Binder design at a strand of a DUF5615 domain protein

A tyrosine sits at the end of a β-strand in the target, a DUF5615 domain-containing protein from Acidobacteriota, offering a broad aromatic face and a hydroxyl that can form hydrogen bonds. The starting design, a 69-residue minibinder, was modelled with its third strand running alongside that strand and its first helix nearby. All structures and binding outcomes described here were computed, and none was measured in an experiment.

Target sequence: MRVFLDACIDPRVSEAFSDHEVRTAVELGWQRLKDNALVALLQDQFDVLVTADQGFEHQQNLKTLRFGLLILHVQRNKVEFYRPLFGQMQAAVAQVKPGEVIHIYGTSGAPGIMRRA

Starting binder sequence: GPLRVRIRRDGDTVIIDARSPDGSRRIVFIPQRHFGPAVAEIHRRLVRGFELPPAEQRRVLRILRAAAQ

Backbone model:
């Protein structure tokens, strides 16, 4: 799978996807692209978008996407909050299909850690 | 047709797998201790994501609440 890590995610999260081709927004110079331009580029180059932006699934017409969406819900954007989820993230990337959404919630923090959508 | 919602557990993780008849799918992985408190928010995401009519909104909420007990 070709995996794209959104700019909002700690780039060390790429460690979860050693069996995949992983790119970050920063390494590609895409961190300043507007969402519609980013989505257009992803359609041709990636199979999965990994993001912590909880509102992304409502901003796009999911049926037009050629990639799957993995949305991570963690207390803070630091790799130590993602590492307990690496197994779930690996399984999610392996199964997610174009236009599908997988939400993964962190193991730490208070109830209601989901942000407003 | 109605949204198909399956809830299962894998260790400490609750898995909510929702599929519409048109093939759309949303899956939630959440620790068991967070599931009960998150039911309202998970319900809201499913209602919005699948644009559920009122009868389906109530049915899905009952399924989530029963699984969280």
């Amino acid at each position: 799978m070709r995996v794209f890590l959104d700019a909002c995610i700690d780039p060390r999260v790429s460690e979860a996807f050693s069996d995949h081709e992983v790119r970050t927004a920063v390494e590609l110079g895409w961190q300043r692209l507007k969402d519609n331009a980013l989505v257009a580029l992803l359609q041709d180059q990636f199979d999965v978008l990994v993001t912590a932006d909880q509102g992304f699934e409502h901003q796009q017409n999911l049926k037009t996407l050629r990639f799957g969406l993995l949305i991570l819900h963690v207390q803070r954007n630091k790799v130590e909050f993602y590492r307990p989820l690496f197994g779930q993230m690996q399984a999610a990337v392996a199964q997610v299909k174009p236009g599908e959404v997988i939400h993964i919630y962190g193991t730490s923090g208070a109830p209601g850690i989901m942000r407003r959508a | 047709g109605p949204l198909r919602v399956r809830i299962r557990r894998d260790g400490d993780t609750v898995i909510i797998d929702a599929r519409s008849p048109d093939g759309s799918r949303r899956i939630v992985f959440i620790p068991q201790r967070h599931f009960g408190p998150a039911v309202a928010e998970i319900h809201r995401r499913l209602v919005r994501g699948f644009e559920l009519p009122p009868a389906e909104q109530r049915r899905v909420l009952r399924i989530l609440r029963a699984a969280a007990q």

Binder residues discussed here are all numbered below 50, and target residues above 50. At the start, the backbone of the binder's R25, I27 and F29 hydrogen-bonded to the target's V101, H103 and Y105, the tyrosine in question. The binder's V28, I30 and P31 rested against Y105, while I27 and F29 covered the target's I102, with F29 also reaching I104. Salt bridges joined the binder's D22 to K63, and both R26 and R45 to E57. Each candidate was made from the running best and compared with it.

1. The first candidate, E41R/I42F, ranked far worse in predicted binding. Both positions lie in the binder's first helix. E41 had grazed the target's Q54, and the arginine only grazed Y105. The new F42 leaned on Y105, where isoleucine had made no steady contact, but R45 lost its hydrogen bond to the Q54 backbone. The larger side chains may have crowded the helix against the target, so an added aromatic contact was no guarantee of a gain. The starting design remained the running best.

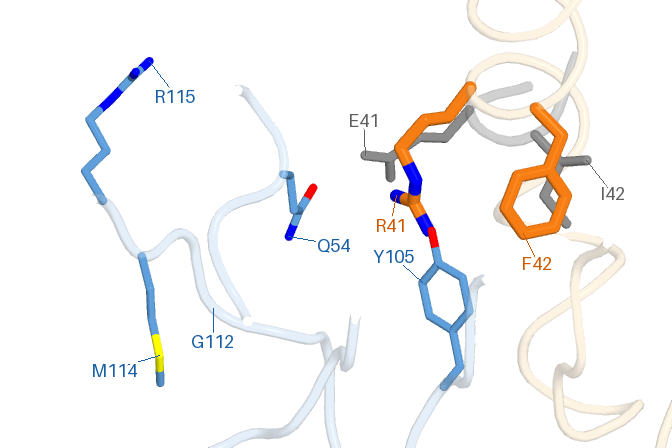
E41R/I42F near the target's Q54, Y105 and M114, with old side chains in gray, new ones in orange and target residues in blue. Each close-up shows one of several predicted models, with close polar atoms joined by dashes; the text follows the consensus of the predictions, so the two can differ.

2. With V28I/E41L/R45Y, predicted binding was essentially unchanged. On the binder's strand, I28 lay against the target's H103 and Y105 as valine had, while on the helix L41 only brushed P111 and M114. Y45 gave up arginine's hydrogen bonds to Q54 and salt bridge to E57, instead touching and hydrogen-bonding to E57 and H103. F29 reached Q88 and H34 bonded to the T107 backbone, but R48 left H58. Gains and losses appeared to balance, suggesting that position 45 did not require a positive charge. The changes were not kept.

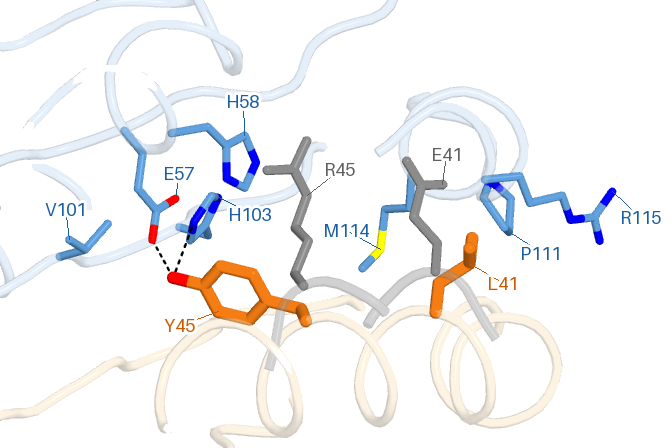
R45Y and E41L, shown with the target's E57, H103, P111 and M114.

3. R25L/P37W underperformed by a wide margin in silico. R25, on the binder's third strand, had lain against the target's E100 and made a backbone hydrogen bond to V101. Leucine sat against V101 and H103 instead, and W37, replacing a helix proline with no steady contact, met T107, I113 and A117. The binder shifted: R26 took up backbone pairing with V101 as I27 lost it, and the D22–K63 and R26–E57 salt bridges broke. The strand seemed to have slipped out of register, though either change could have caused this.

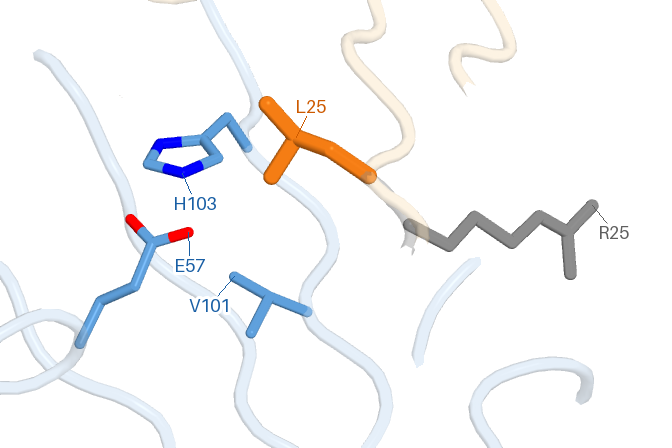
R25L beside the target's E57, V101 and H103, with the old binder laid onto the new pose.

4. The double change E41A/R48A was predicted to be strongly deleterious. At position 41 of the helix, a faint contact with the target's Q54 disappeared. R48 had rested against H58, which alanine could scarcely reach, while H34 gained a contact with T107. Arginine's long side chain suits the flat face of a histidine, and its removal may have mattered. However, that contact had also vanished in candidate 2 without a net penalty, so the contacts did not fully explain the drop.

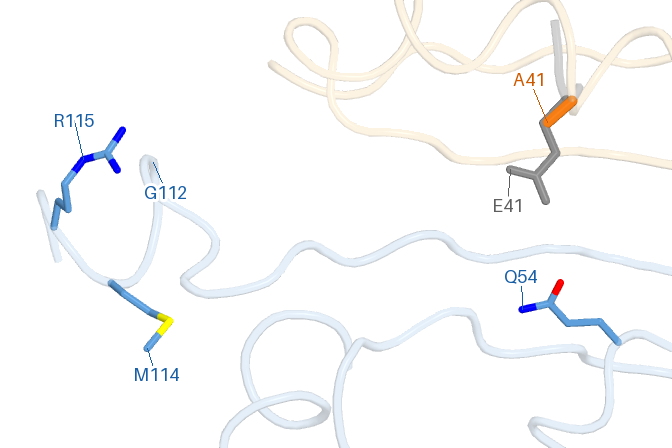
E41A, with the target's Q54, G112, M114 and R115.

5. For R25N/R33H, predicted binding was sharply reduced. Before the change, R25 on the strand had engaged the target's E100 and V101, and R33 on the helix had hydrogen-bonded to the T107 backbone. Afterwards the binder could not be placed reliably, so no new contacts could be read. Shortening both arginines may have loosened the two ends of the paired strand at once.

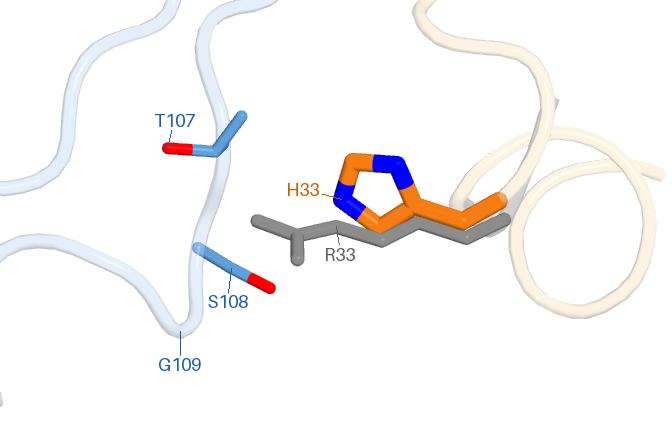
R33H near the target's T107, S108 and G109.

6. T13V/F29Y/I42A ranked worse than the running best in the calculations. V13, on the binder's second strand, made firmer contact with the target's Q88 than threonine had. Y29 kept phenylalanine's backbone pairing and its contacts with I102 and I104, and it added a contact with Q88 and a hydrogen bond to Q95. Position 42 made no steady contact before or after. Elsewhere, H34 met T107, but the R33–T107 hydrogen bond and R45–E57 salt bridge were lost. Those losses may have outweighed the local gains.

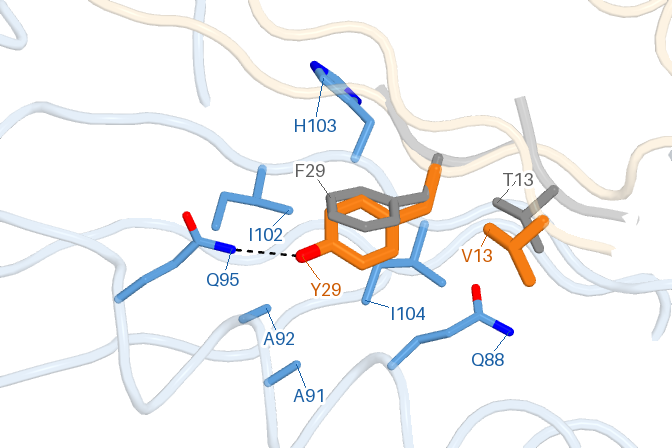
F29Y and T13V among the target's Q88, Q95, I102 and I104.

7. V28S/H34N was computed to be highly unfavorable. V28 had fitted against the target's H103 and Y105, but serine hardly reached either ring. On the helix, N34 improved on histidine's glancing contacts by bonding to the G106 backbone and touching T107, although R33 lost its own bond to T107. Valine favors β-strands and offers a nonpolar surface to neighboring rings, so its replacement by a small polar residue was a plausible source of the loss.

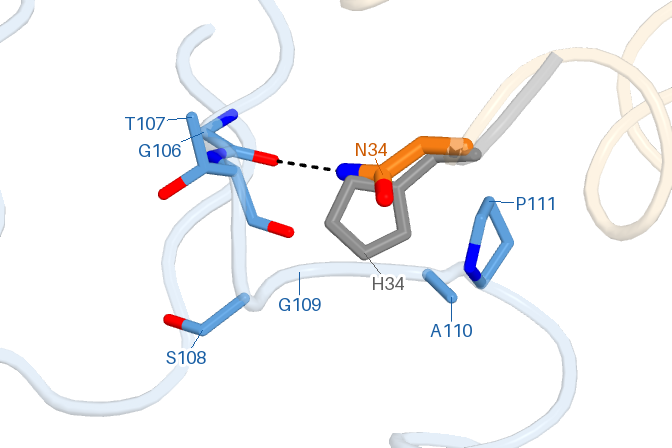
H34N beside the target's loop and helix residues G106, T107 and S108.

8. A38L/E41D outperformed the running best in silico. A38, on the binder's helix, had made no steady contact, whereas leucine extended to the target's Y105. Shortening E41 to aspartate removed a marginal contact with Q54 while keeping the negative charge. Extra nonpolar cover for the tyrosine ring was the likelier explanation, although the changes were not tried separately. Both were carried forward in the new running best.

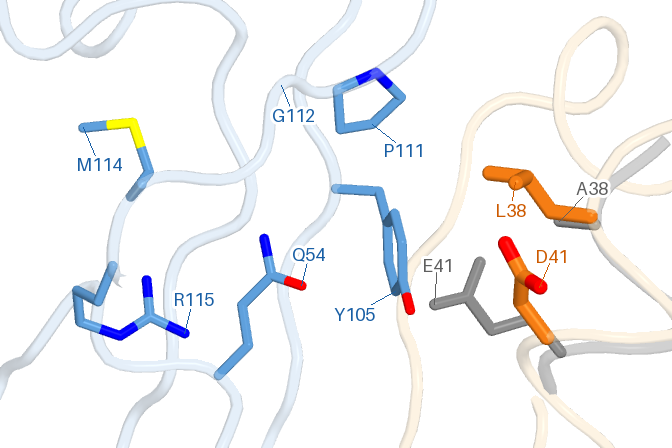
E41D and A38L, with the target's Q54, Y105 and M114.

9. R25N/R33Q/I42V was predicted to be deleterious. N25 hydrogen-bonded to the target's E100 and kept the backbone link to V101, and Q33 bonded to the T107 backbone just as arginine had. V42, like isoleucine, had no steady partner. H34 even gained a contact with T107, and D41 a hydrogen bond to Y105. The contacts therefore did not account for the decline. One possibility was the loss of positive charge near the acidic E100.

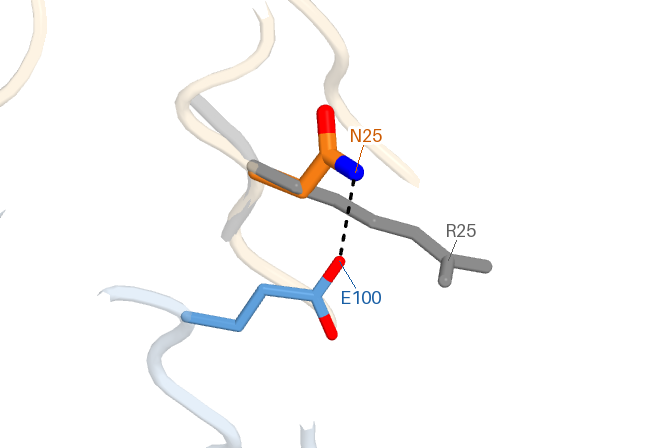
R25N next to the target's E100.

10. Predicted binding was improved by I30V/R45T. On the strand, the smaller V30 stayed against the target's Y105. On the helix, T45 gave up arginine's bonds to Q54 and E57, kept the contact with H103 and hydrogen-bonded to Y105. F29 now reached Q88 and A92, and R26 lay closer against E57, although V28 lost H103 and P31 drew away from Y105. The smaller side chains may have let the binder settle differently around the tyrosine, with threonine supplying a short polar partner. This candidate became the running best.

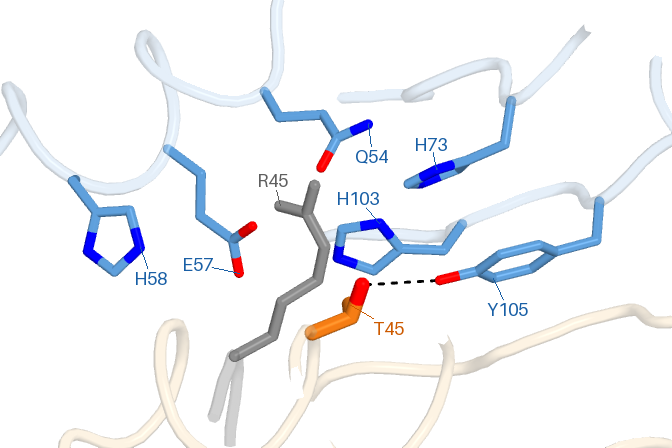
R45T, surrounded by the target's Q54, E57, H103 and Y105.

11. R25H/V28A ranked far worse in predicted binding. In the running best, R25 formed a salt bridge with the target's E100. Histidine, which is mostly uncharged at neutral pH, hydrogen-bonded there instead and kept the backbone link to V101. A28 only skimmed Y105, where valine had sat firmly. P31 regained Y105, but F29 lost Q88 and A92, and R26 fitted less closely against E57. Both strand changes echoed earlier candidates that had removed the arginine at 25 or shrunk the side chain at 28, and either could have been costly.

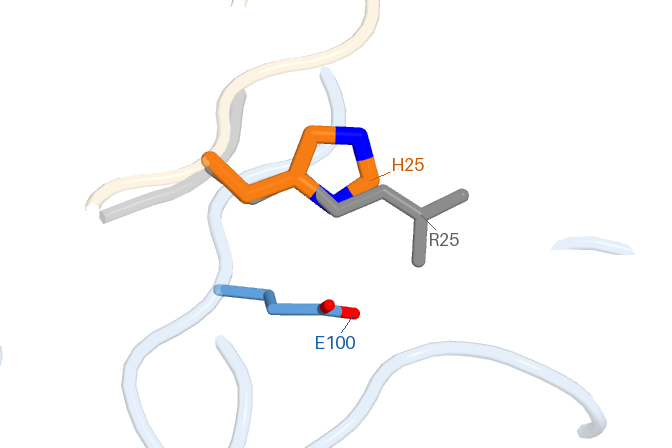
R25H alongside the target's E100.

12. R26S/V30E was computed to be very unfavorable. R26 had formed a salt bridge with the target's E57 and touched V101, whereas S26 made only backbone bonds, to V101 and H103. E30 left Y105 for Q88. The binder moved, with V28 now pairing with H103, I27 losing its bond to V101 and R25 leaving E100. Removing a salt bridge and putting a charge at a nonpolar contact may together have unsettled the strand register.

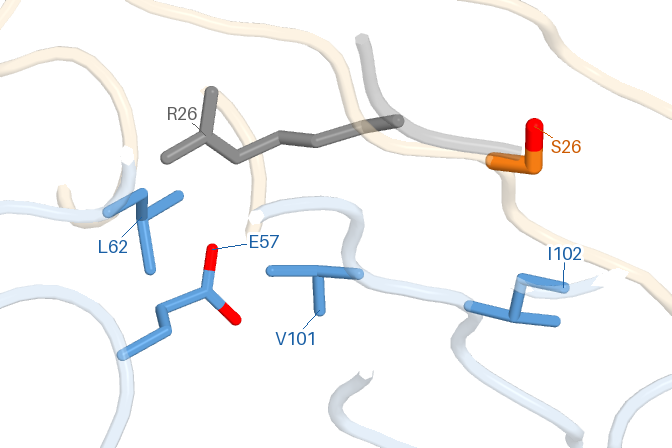
R26S, with the target's E57, L62, V101 and I102.

13. With D22E/T45I/G49L, predicted binding was greatly reduced. In the binder's loop, E22 did not keep aspartate's salt bridge with the target's K63, despite having the same charge. I45 touched Y105 but lacked threonine's hydroxyl for bonding to it. L49 lay against H103, whereas glycine had been just within reach of E57 and H58. The binder adopted a different pose altogether, perhaps because of the added bulk on the helix, so no individual lost contact could be blamed.

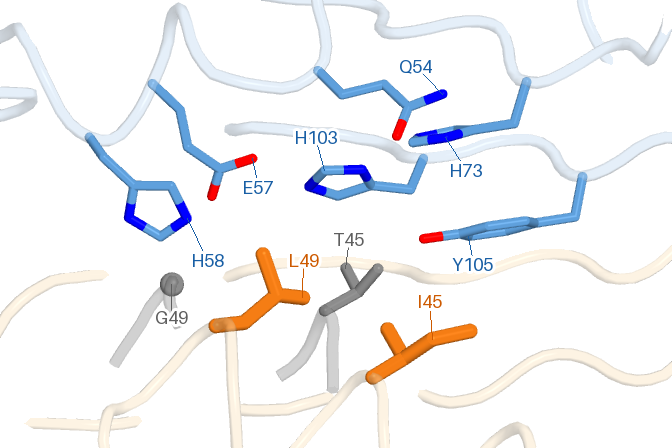
T45I and G49L near the target's E57, H58, H103 and Y105.

14. R25I/V30I underperformed badly in silico. I25 still touched the target's E100 but made neither the salt bridge nor the backbone bond to V101. I30, a return to the starting residue, had only a slight hold on Y105, and F29 lost A92. Isoleucine had been tolerated at position 30 in earlier designs, so the hydrophobic residue facing E100 was the stronger suspect.

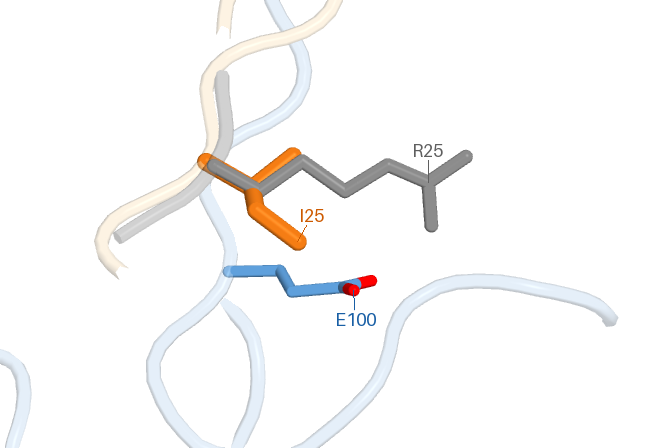
R25I facing the target's E100.

15. I27Q/P31S/H34D was predicted to be beneficial. Q27 preserved isoleucine's backbone pairing with the target's V101 and H103 and its contact with I102, while its amide added a hydrogen bond to Q95. On the helix, D34 kept histidine's contact with T107 and also hydrogen-bonded to it. Position 31 remained peripheral, with serine grazing Q88 where proline had grazed Y105 and G106. T13 gained Q88 and F29 gained A91. Adding polar bonds while keeping the existing fit probably helped, though no change could be credited alone. All three passed into the running best.

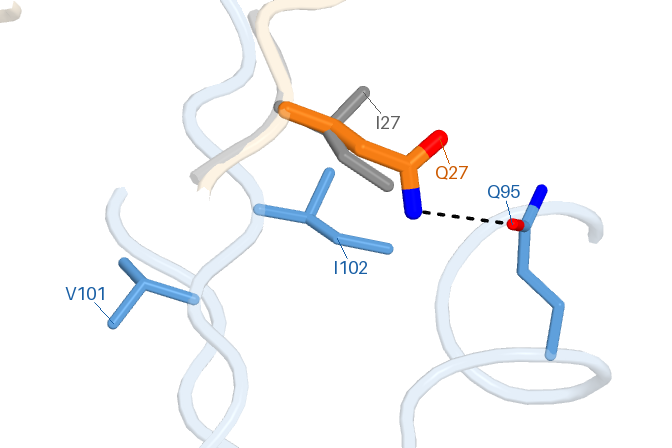
I27Q, shown with the target's Q95, V101 and I102.

16. F29Y/V30Y ranked worse in the calculations. Y29 again hydrogen-bonded to the target's Q95 and kept most of phenylalanine's contacts, but it lost A91. Y30 made only glancing contact with Y105, against which valine had fitted well. D41 gained a contact with Y105, while D34 lost its hydrogen bond to T107. The larger rings may have fitted less well on both faces of the strand, and the running best was retained.

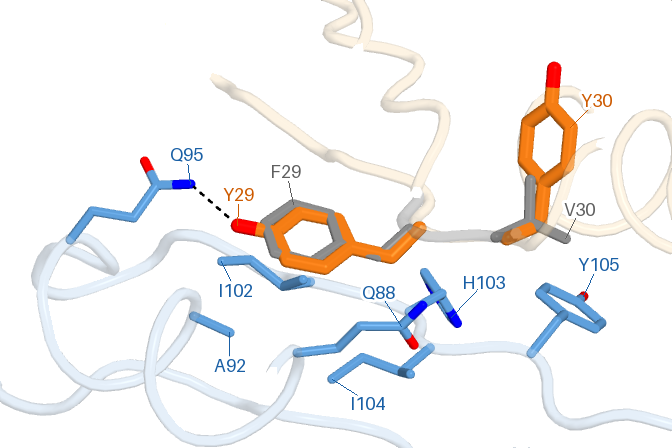
F29Y/V30Y among the target's Q88, A92, Q95, I102 and Y105.

The best design overall was candidate 15, which combined A38L/E41D, I30V/R45T and I27Q/P31S/H34D. It ranked far better than the start in predicted binding, and its interface was modelled with confidence.

Final binder sequence: GPLRVRIRRDGDTVIIDARSPDGSRRQVFVSQRDFGPLVADIHRTLVRGFELPPAEQRRVLRILRAAAQ

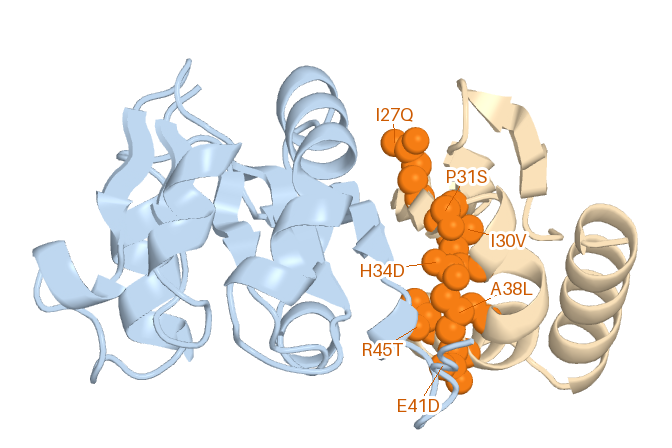
The whole final complex, with the target in pale blue, the binder in pale orange and the side chains that differ from the start as orange spheres.

Because changes always came in groups, the preferences at individual positions remain inferences. The predictions favored a binder strand held in register with the target's V101, H103 and Y105 through the backbone of positions 25, 27 and 29. Around Y105 they favored aliphatic side chains, namely V28, V30, L38 and I42, together with a small hydrogen-bonding residue, T45, that also met H103. On the strand's other face they favored phenylalanine at 29, against the target's Q88, A91, A92, I102 and I104, and glutamine at 27, covering I102 while bonding to Q95. At the margins they favored complementary polar partners: the binder's R25 for E100, R26 for E57, D22 for K63 and D34 for T107, with R48 resting on H58.

The predictions disfavored candidates that replaced the arginines at 25 or 26, shrank position 28, put tyrosine at 29, or placed a charge or large ring at 30. Bulky additions at helix positions 37, 42 and 49 also appeared only in candidates that ranked far worse. Overall, new contacts were favored when the strand pairing and its flanking salt bridges stayed in place, and even then they did not ensure better predicted binding.